Client: My target is Mini-ribonuclease 3 from a Clostridiales bacterium: MQDGSLFPQPLSPQDARLKNPLALAFIGDTVWDLLVRSRLLRSPHRVNTLHRQAIALVNAGAQAQALARLLPLLSQEEADVLRRGQNAHARHMVPKNQDPVAYSQATGLEALLGYLYLSGQEARILELFDIAVPMP

My starting design is a 66-residue minibinder: SIFEELIRAAELQMRVLDFWARAVFELAIEDGDDLEEYREAVEELFEEAMRRRFKRFREILEDEEQ

Backbone model:
Amino acid sequence: MQDGSLFPQPLSPQDARLKNPLALAFIGDTVWDLLVRSRLLRSPHRVNTLHRQAIALVNAGAQAQALARLLPLLSQEEADVLRRGQNAHARHMVPKNQDPVAYSQATGLEALLGYLYLSGQEARILELFDIAVPMP
Amino acid sequence: SIFEELIRAAELQMRVLDFWARAVFELAIEDGDDLEEYREAVEELFEEAMRRRFKRFREILEDEEQ
Repeated sequence: MQDGSLFPQPLSPQDARLKNPLALAFIGDTVWDLLVRSRLLRSPHRVNTLHRQAIALVNAGAQAQALARLLPLLSQEEADVLRRGQNAHARHMVPKNQDPVAYSQATGLEALLGYLYLSGQEARILELFDIAVPMP
Repeated sequence: SIFEELIRAAELQMRVLDFWARAVFELAIEDGDDLEEYREAVEELFEEAMRRRFKRFREILEDEEQ
């Protein structure tokens, strides 16, 4: 067997859906980071501009705004995963200088991306990302 | 279980960091960017990435201890 991609050895959707939502979000944080930075590298910008643009997109507030664009497009299964991620942490886990609503929404988006990653749904990830973060 | 998810996340993280560091270095050379600006951007990338991952890892551990 060969590991030729970012999706080596996918789980079934059922198995991926049952994973701890915070573990899904942990993976999804990295997936989002990759997608954002890959998008930005297509632009002819200097290093510090690319870095600042990445920081502007890799944060809870930006993720919550991106999620709002996705909501009407999610399947029922995807929406269920999102909700589990949104509800996954206790209030005390939210950093004290973070908006709790945005933090929970961002966790939901990351859990969804982690779910799609673990279940090998690359095309769906790319489709959702293009909608969540429109090209200028 | 949770251990398997953490291993997969670590593997993906290594690929993302390698990808970004290489791409940004190539842009810095092509554009003639100051080497110090490149160093600062890469350092902030690694620090931010590590901080976010440790925060999530801590959240997972607290959830598992419940």

Where does it sit?

Consultant: Its two helices lie across a mostly helical site, running from the target's hydrophobic Phe26, past acidic Asp29 and Asp33, to Val47 and His51. The structures and outcomes here are all computed, so real binding may differ.

Client: What does the first candidate, V24T/A41L, do?

Consultant: Computed binding goes up sharply, making this the best design so far. In the binder's second helix, Leu41 keeps alanine's contact with target His51 and also reaches Asn48, probably filling spare room. Binder Thr24 meets target Val47 just as valine does.

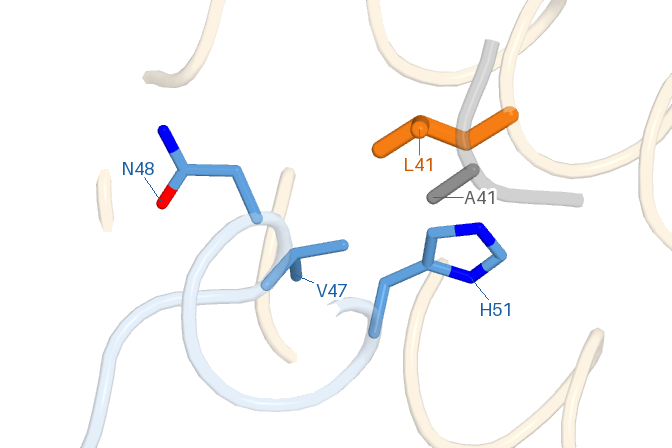
A41L near target Val47, Asn48 and His51, with the old side chain gray, the new orange and the target blue. The close-ups each come from a single predicted structure, whose polar contacts are dashed; some don't hold up in repeat predictions, and the text doesn't count them.

Client: And L6R/A9H/Y38V/E64A?

Consultant: It comes out far behind in the prediction, with no reliable placement on the target. The original first-helix Leu6 and Ala9 lie against target Phe26, a hydrophobic surface that may reject bulky polar replacements.

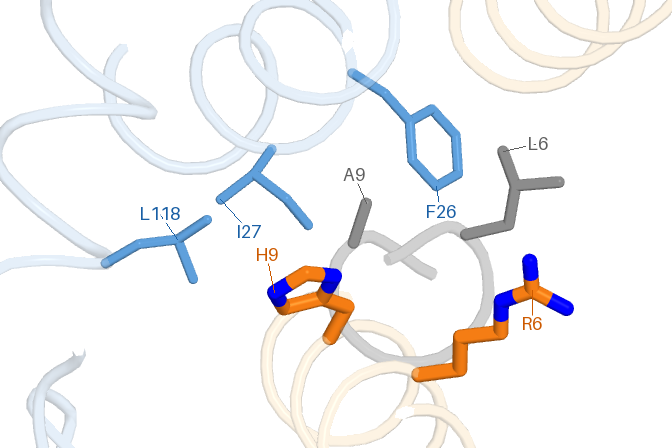
A9H and L6R near target Phe26 and Ile27.

Client: What about R8A/V16I/L27I?

Consultant: The predicted effect is negative. In the first helix, Ala8 gives up arginine's faint contacts, Ile16 loses target Asp33, and Ile27 settles against target Val47. No single cause stands out.

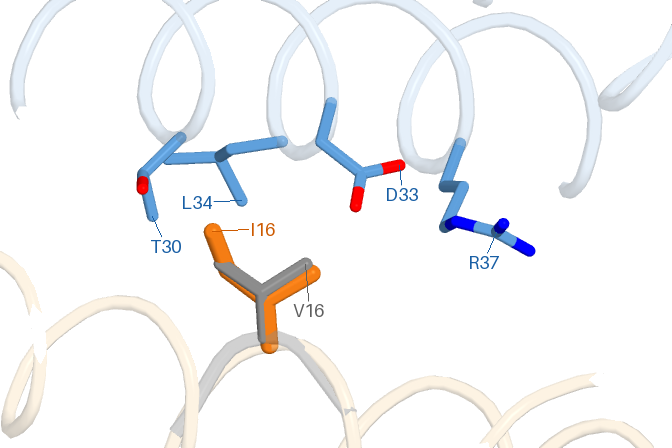
V16I beside target Thr30, Asp33 and Leu34.

Client: How does V42N/K55R/R56K fare?

Consultant: It comes out ahead in the prediction and is carried forward. Binder Arg55 preserves the hydrogen bond to target Tyr103. Binder Lys56 keeps the salt bridge to target Glu110 but loses the one to Asp29, and binder Asn42 makes no lasting contact. The contacts don't explain the gain.

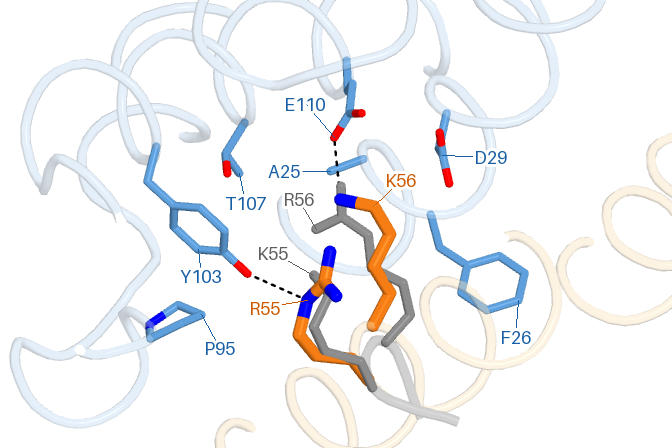
R56K and K55R near target Asp29, Tyr103 and Glu110.

Client: Suppose we add F19P/K56M?

Consultant: Computed binding goes down steeply, and the binder's position becomes uncertain. Proline may disrupt the first helix where phenylalanine touches target Leu41, while methionine cannot form lysine's salt bridge with target Glu110.

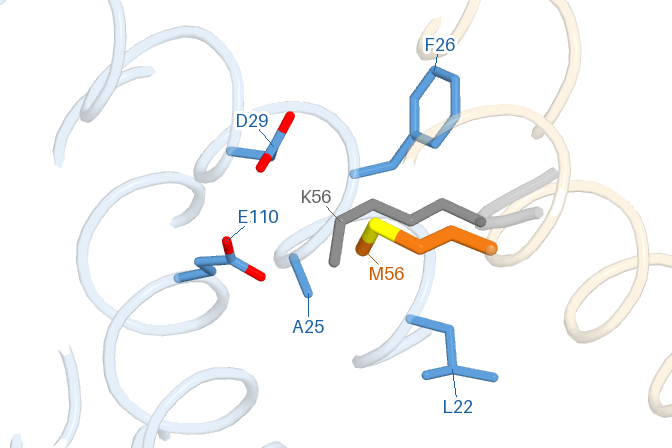
K56M near target Phe26, Asp29 and Glu110.

Client: And two tyrosines, K56Y/D63Y?

Consultant: The predicted effect is neutral, so neither is kept. Binder Tyr56 swaps the salt bridge with target Glu110 for a hydrogen bond. Binder Tyr63 loses its hydrogen bond to target Asn20 but adds packing against Pro21 and Ala88, perhaps an even trade.

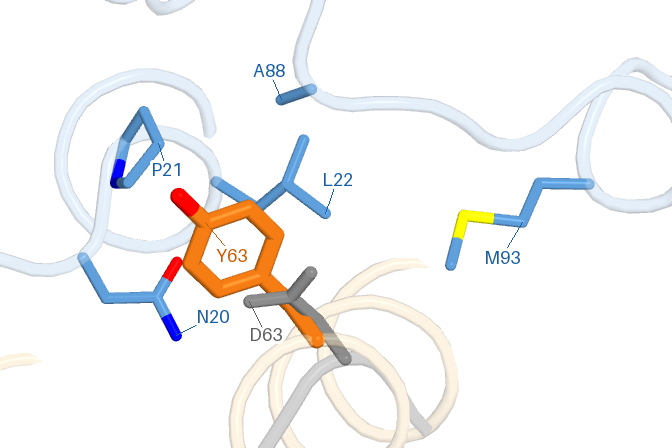
D63Y among target Asn20, Pro21, Leu22 and Ala88.

Client: What happens with L6W/F19L/L41M?

Consultant: Computed binding goes down. Binder Trp6 retains target Phe26 but loses Ala23 and Ile27, so the larger ring may fit poorly. Binder Leu19 and Met41 keep their predecessors' partners.

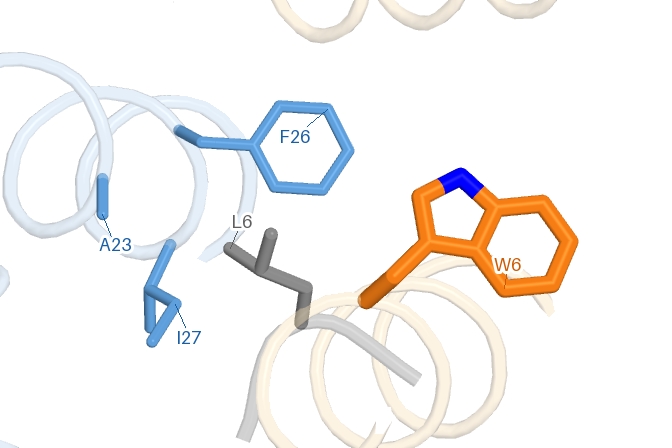
L6W near target Ala23, Phe26 and Ile27.

Client: How about E59K/E62G?

Consultant: The predicted effect is strongly negative. These second-helix glutamates hydrogen-bond to target His89, Tyr103 and His92. Lysine only grazes that region and glycine has no side chain to offer, so the lost bonds are a plausible cause.

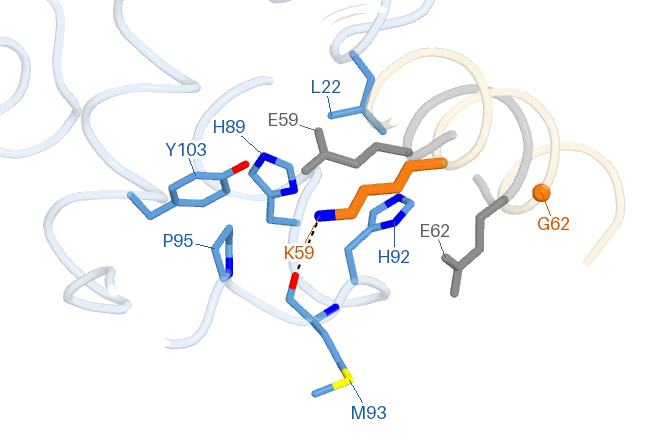
E59K and E62G near target His89, His92 and Tyr103.

Client: And R53Y/K56E/E59D/E62D?

Consultant: This falls far behind in the prediction. The binder loses its salt bridges from positions 53 and 56 to target Asp29 and Glu110, and Glu56 brings negative charge to an acidic patch. The aspartates, perhaps too short, miss the target's histidines.

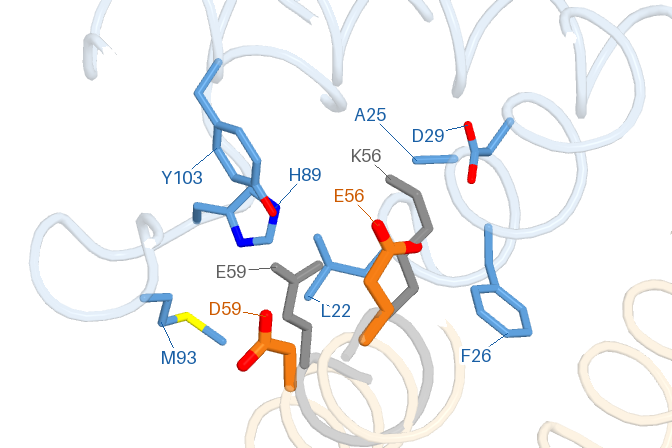
E59D and K56E near target Asp29, His89 and Tyr103.

Client: What does V16L/D31H/E59V/D63V do?

Consultant: Computed binding goes down a long way. Both new valines touch target Met93 but cannot hydrogen-bond to His89, Tyr103 or Asn20, and binder His31 loses the salt bridge to target Arg46. Binder Leu16 gains target Arg37, apparently too little compensation.

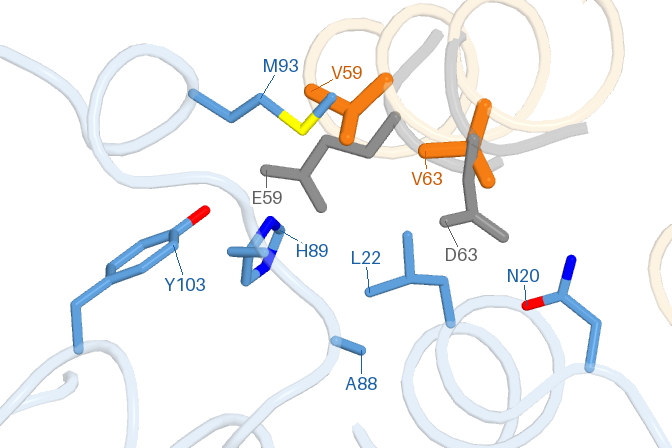
E59V and D63V near target Asn20, His89, Met93 and Tyr103.

Client: Is L6V/L27M/D31R/R53M any different?

Consultant: It comes out behind in the prediction, though less severely. Binder Met53 loses arginine's bonds to target Asp29 and Thr30, and Arg31 trades its salt bridge with target Arg46 for backbone hydrogen bonds. Binder Val6 keeps only target Phe26, while Met27 meets target Leu50. The blame could be shared.

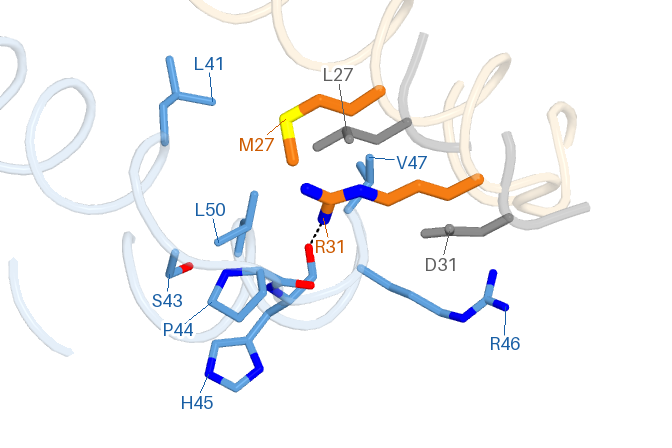
D31R and L27M near target Pro44, Arg46 and Leu50.

Client: What about Q13T/L17E?

Consultant: The predicted effect is negative. The binder's shorter Thr13 hydrogen-bonds to target Thr30 instead of Asp33. Binder Glu17 forms a salt bridge with target Arg37 but sits near Asp33, where repulsion may outweigh the benefit.

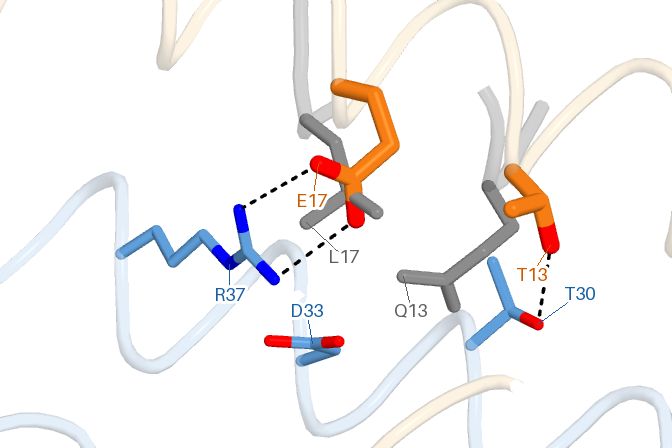
Q13T and L17E near target Thr30, Asp33 and Arg37.

Client: And I2L/D31L/L45M/E59A?

Consultant: Computed binding holds steady, and the best design so far stays. Binder Leu2 loosens its contacts, Leu31 loses the salt bridge to target Arg46, and Met45 gains target His51. Ala59 forfeits glutamate's hydrogen bonds, so those appear dispensable in this combination.

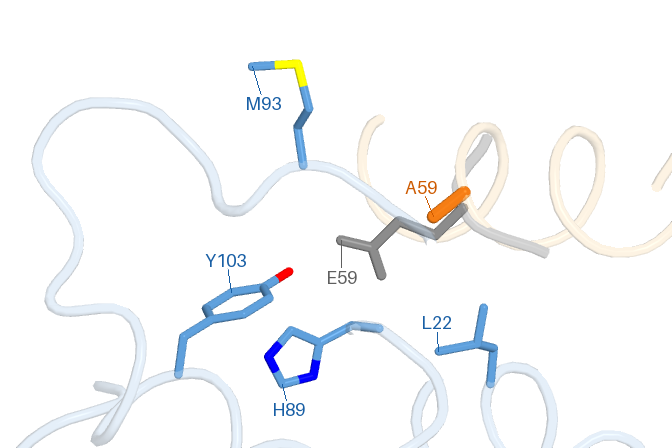
E59A near target Leu22, His89 and Tyr103.

Client: How does D31Q/D33E fare?

Consultant: Computed binding goes up, and both substitutions are kept. At the end of the binder's first helix, Gln31 trades its salt bridge for hydrogen bonds to the backbone of target His45 and Val47. In the binder's loop, Glu33 maintains its own bridge to target Arg46 and adds Val47. Longer side chains may reach this edge more comfortably.

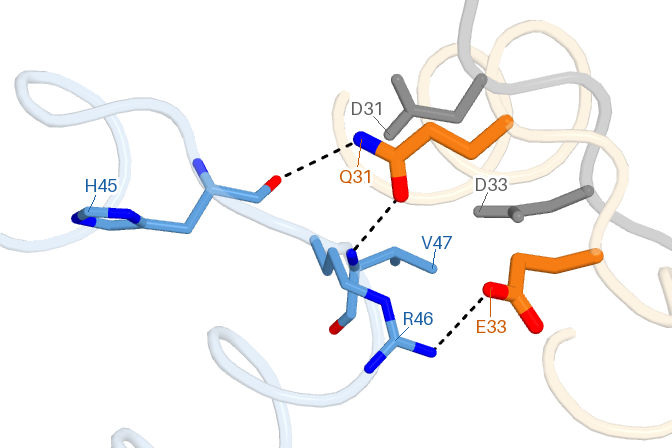
D31Q and D33E beside target His45, Arg46 and Val47.

Client: What follows from A23S/N42H/R55P?

Consultant: The predicted effect is heavily negative. Binder Pro55 touches target Pro95 but loses the hydrogen bond to Tyr103, and probably distorts the second helix. Binder Ser23 still meets target Leu41, and His42 has no lasting partner.

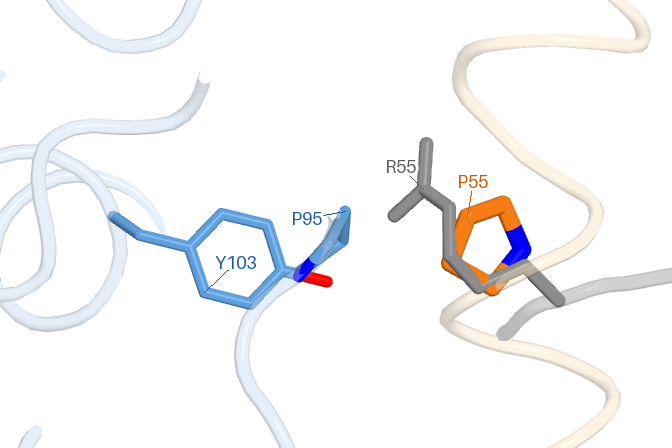
R55P near target Pro95 and Tyr103.

Client: And two glutamines, L6Q/A9Q?

Consultant: They come out far behind in the prediction. Both still touch target Phe26, but binder Gln6 loses target Ala23 and Ile27, and position 9 loses a backbone hydrogen bond to target Thr30. Burying polar amides on this hydrophobic patch is probably costly.

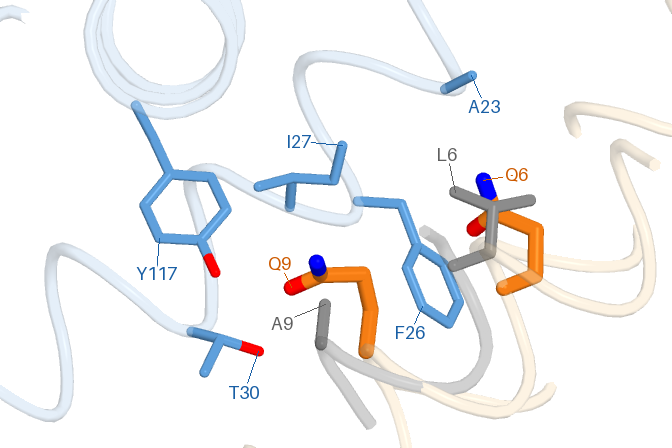
A9Q and L6Q near target Ala23, Phe26 and Ile27.

Client: What about L41E/R53M?

Consultant: Computed binding goes down. Binder Glu41 still touches target His51 but puts a charge where leucine packs. Binder Met53 keeps its packing on target Phe26 while losing the bonds to Asp29 and Thr30. Either change could be responsible.

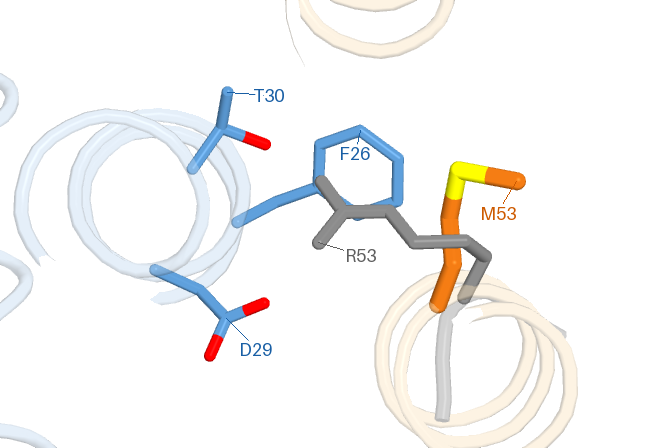
R53M near target Phe26, Asp29 and Thr30.

Client: And E5I/L6V/E48R/A49V?

Consultant: The predicted effect is positive, giving a new best design so far. Binder Ile5 extends glutamate's contact with target Leu118 to Lys19, Ala23 and Ile27, plausibly covering the surface that the smaller Val6 vacates. Binder Arg48 newly reaches target Ile55, while Val49 only brushes target Asp33.

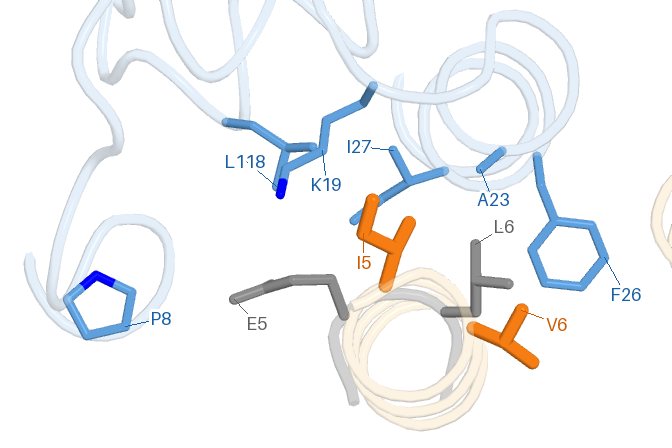
E5I and L6V near target Ala23, Phe26, Ile27 and Leu118.

Client: What does V16I/F19R/R53M do?

Consultant: It comes out level in the prediction and is not adopted. Binder Ile16 shifts from target Asp33 to Thr30, and Arg19 trades packing on target Arg37 and Leu41 for a hydrogen bond to Ser38. Met53 again loses arginine's polar bonds, so they seem not to be essential here.

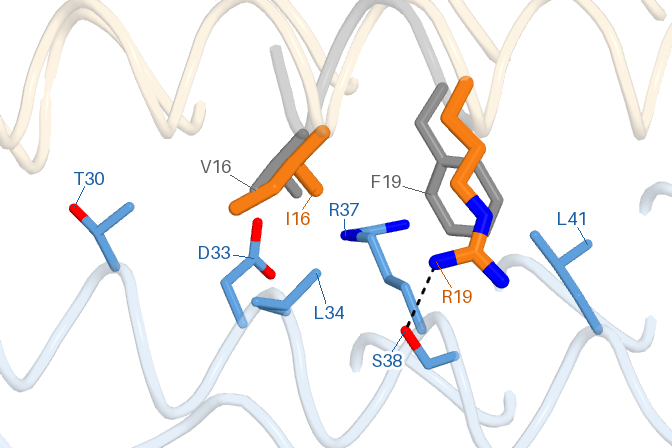
V16I and F19R near target Thr30, Leu34 and Ser38.

Client: Which design is best overall?

Consultant: The one combining V24T/A41L, V42N/K55R/R56K, D31Q/D33E and E5I/L6V/E48R/A49V. It is far ahead of the start in the prediction, with a confidently modelled interface: SIFEIVIRAAELQMRVLDFWARATFELAIEQGEDLEEYRELNEELFERVMRRRFRKFREILEDEEQ

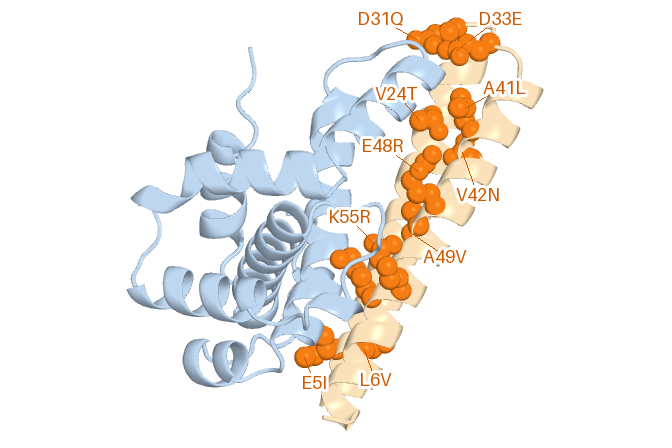
The final complex, with the target pale blue, the binder pale orange and side chains that differ from the start as orange spheres.

Client: So what does this target want from a binder?

Consultant: The predictions favor compact hydrophobic side chains at binder positions 5, 6 and 9, over the target's Phe26 and Ile27 patch, and leucine at 41 against target His51. They favor positive charges at binder 52, 53 and 56, facing target Asp29, Asp33 and Glu110, though some replacements at 53 and 56 are tolerated. At the edges, they favor long polar side chains: binder Gln31 and Glu33 around target Arg46, and Glu59 and Glu62 toward target His89 and His92.

Substitutions always come in groups here, so individual credit is an inference. With that caution, the predictions argue against polar or bulky residues at binder 6 and 9, negative charges near the target's acidic patch, and proline within either helix.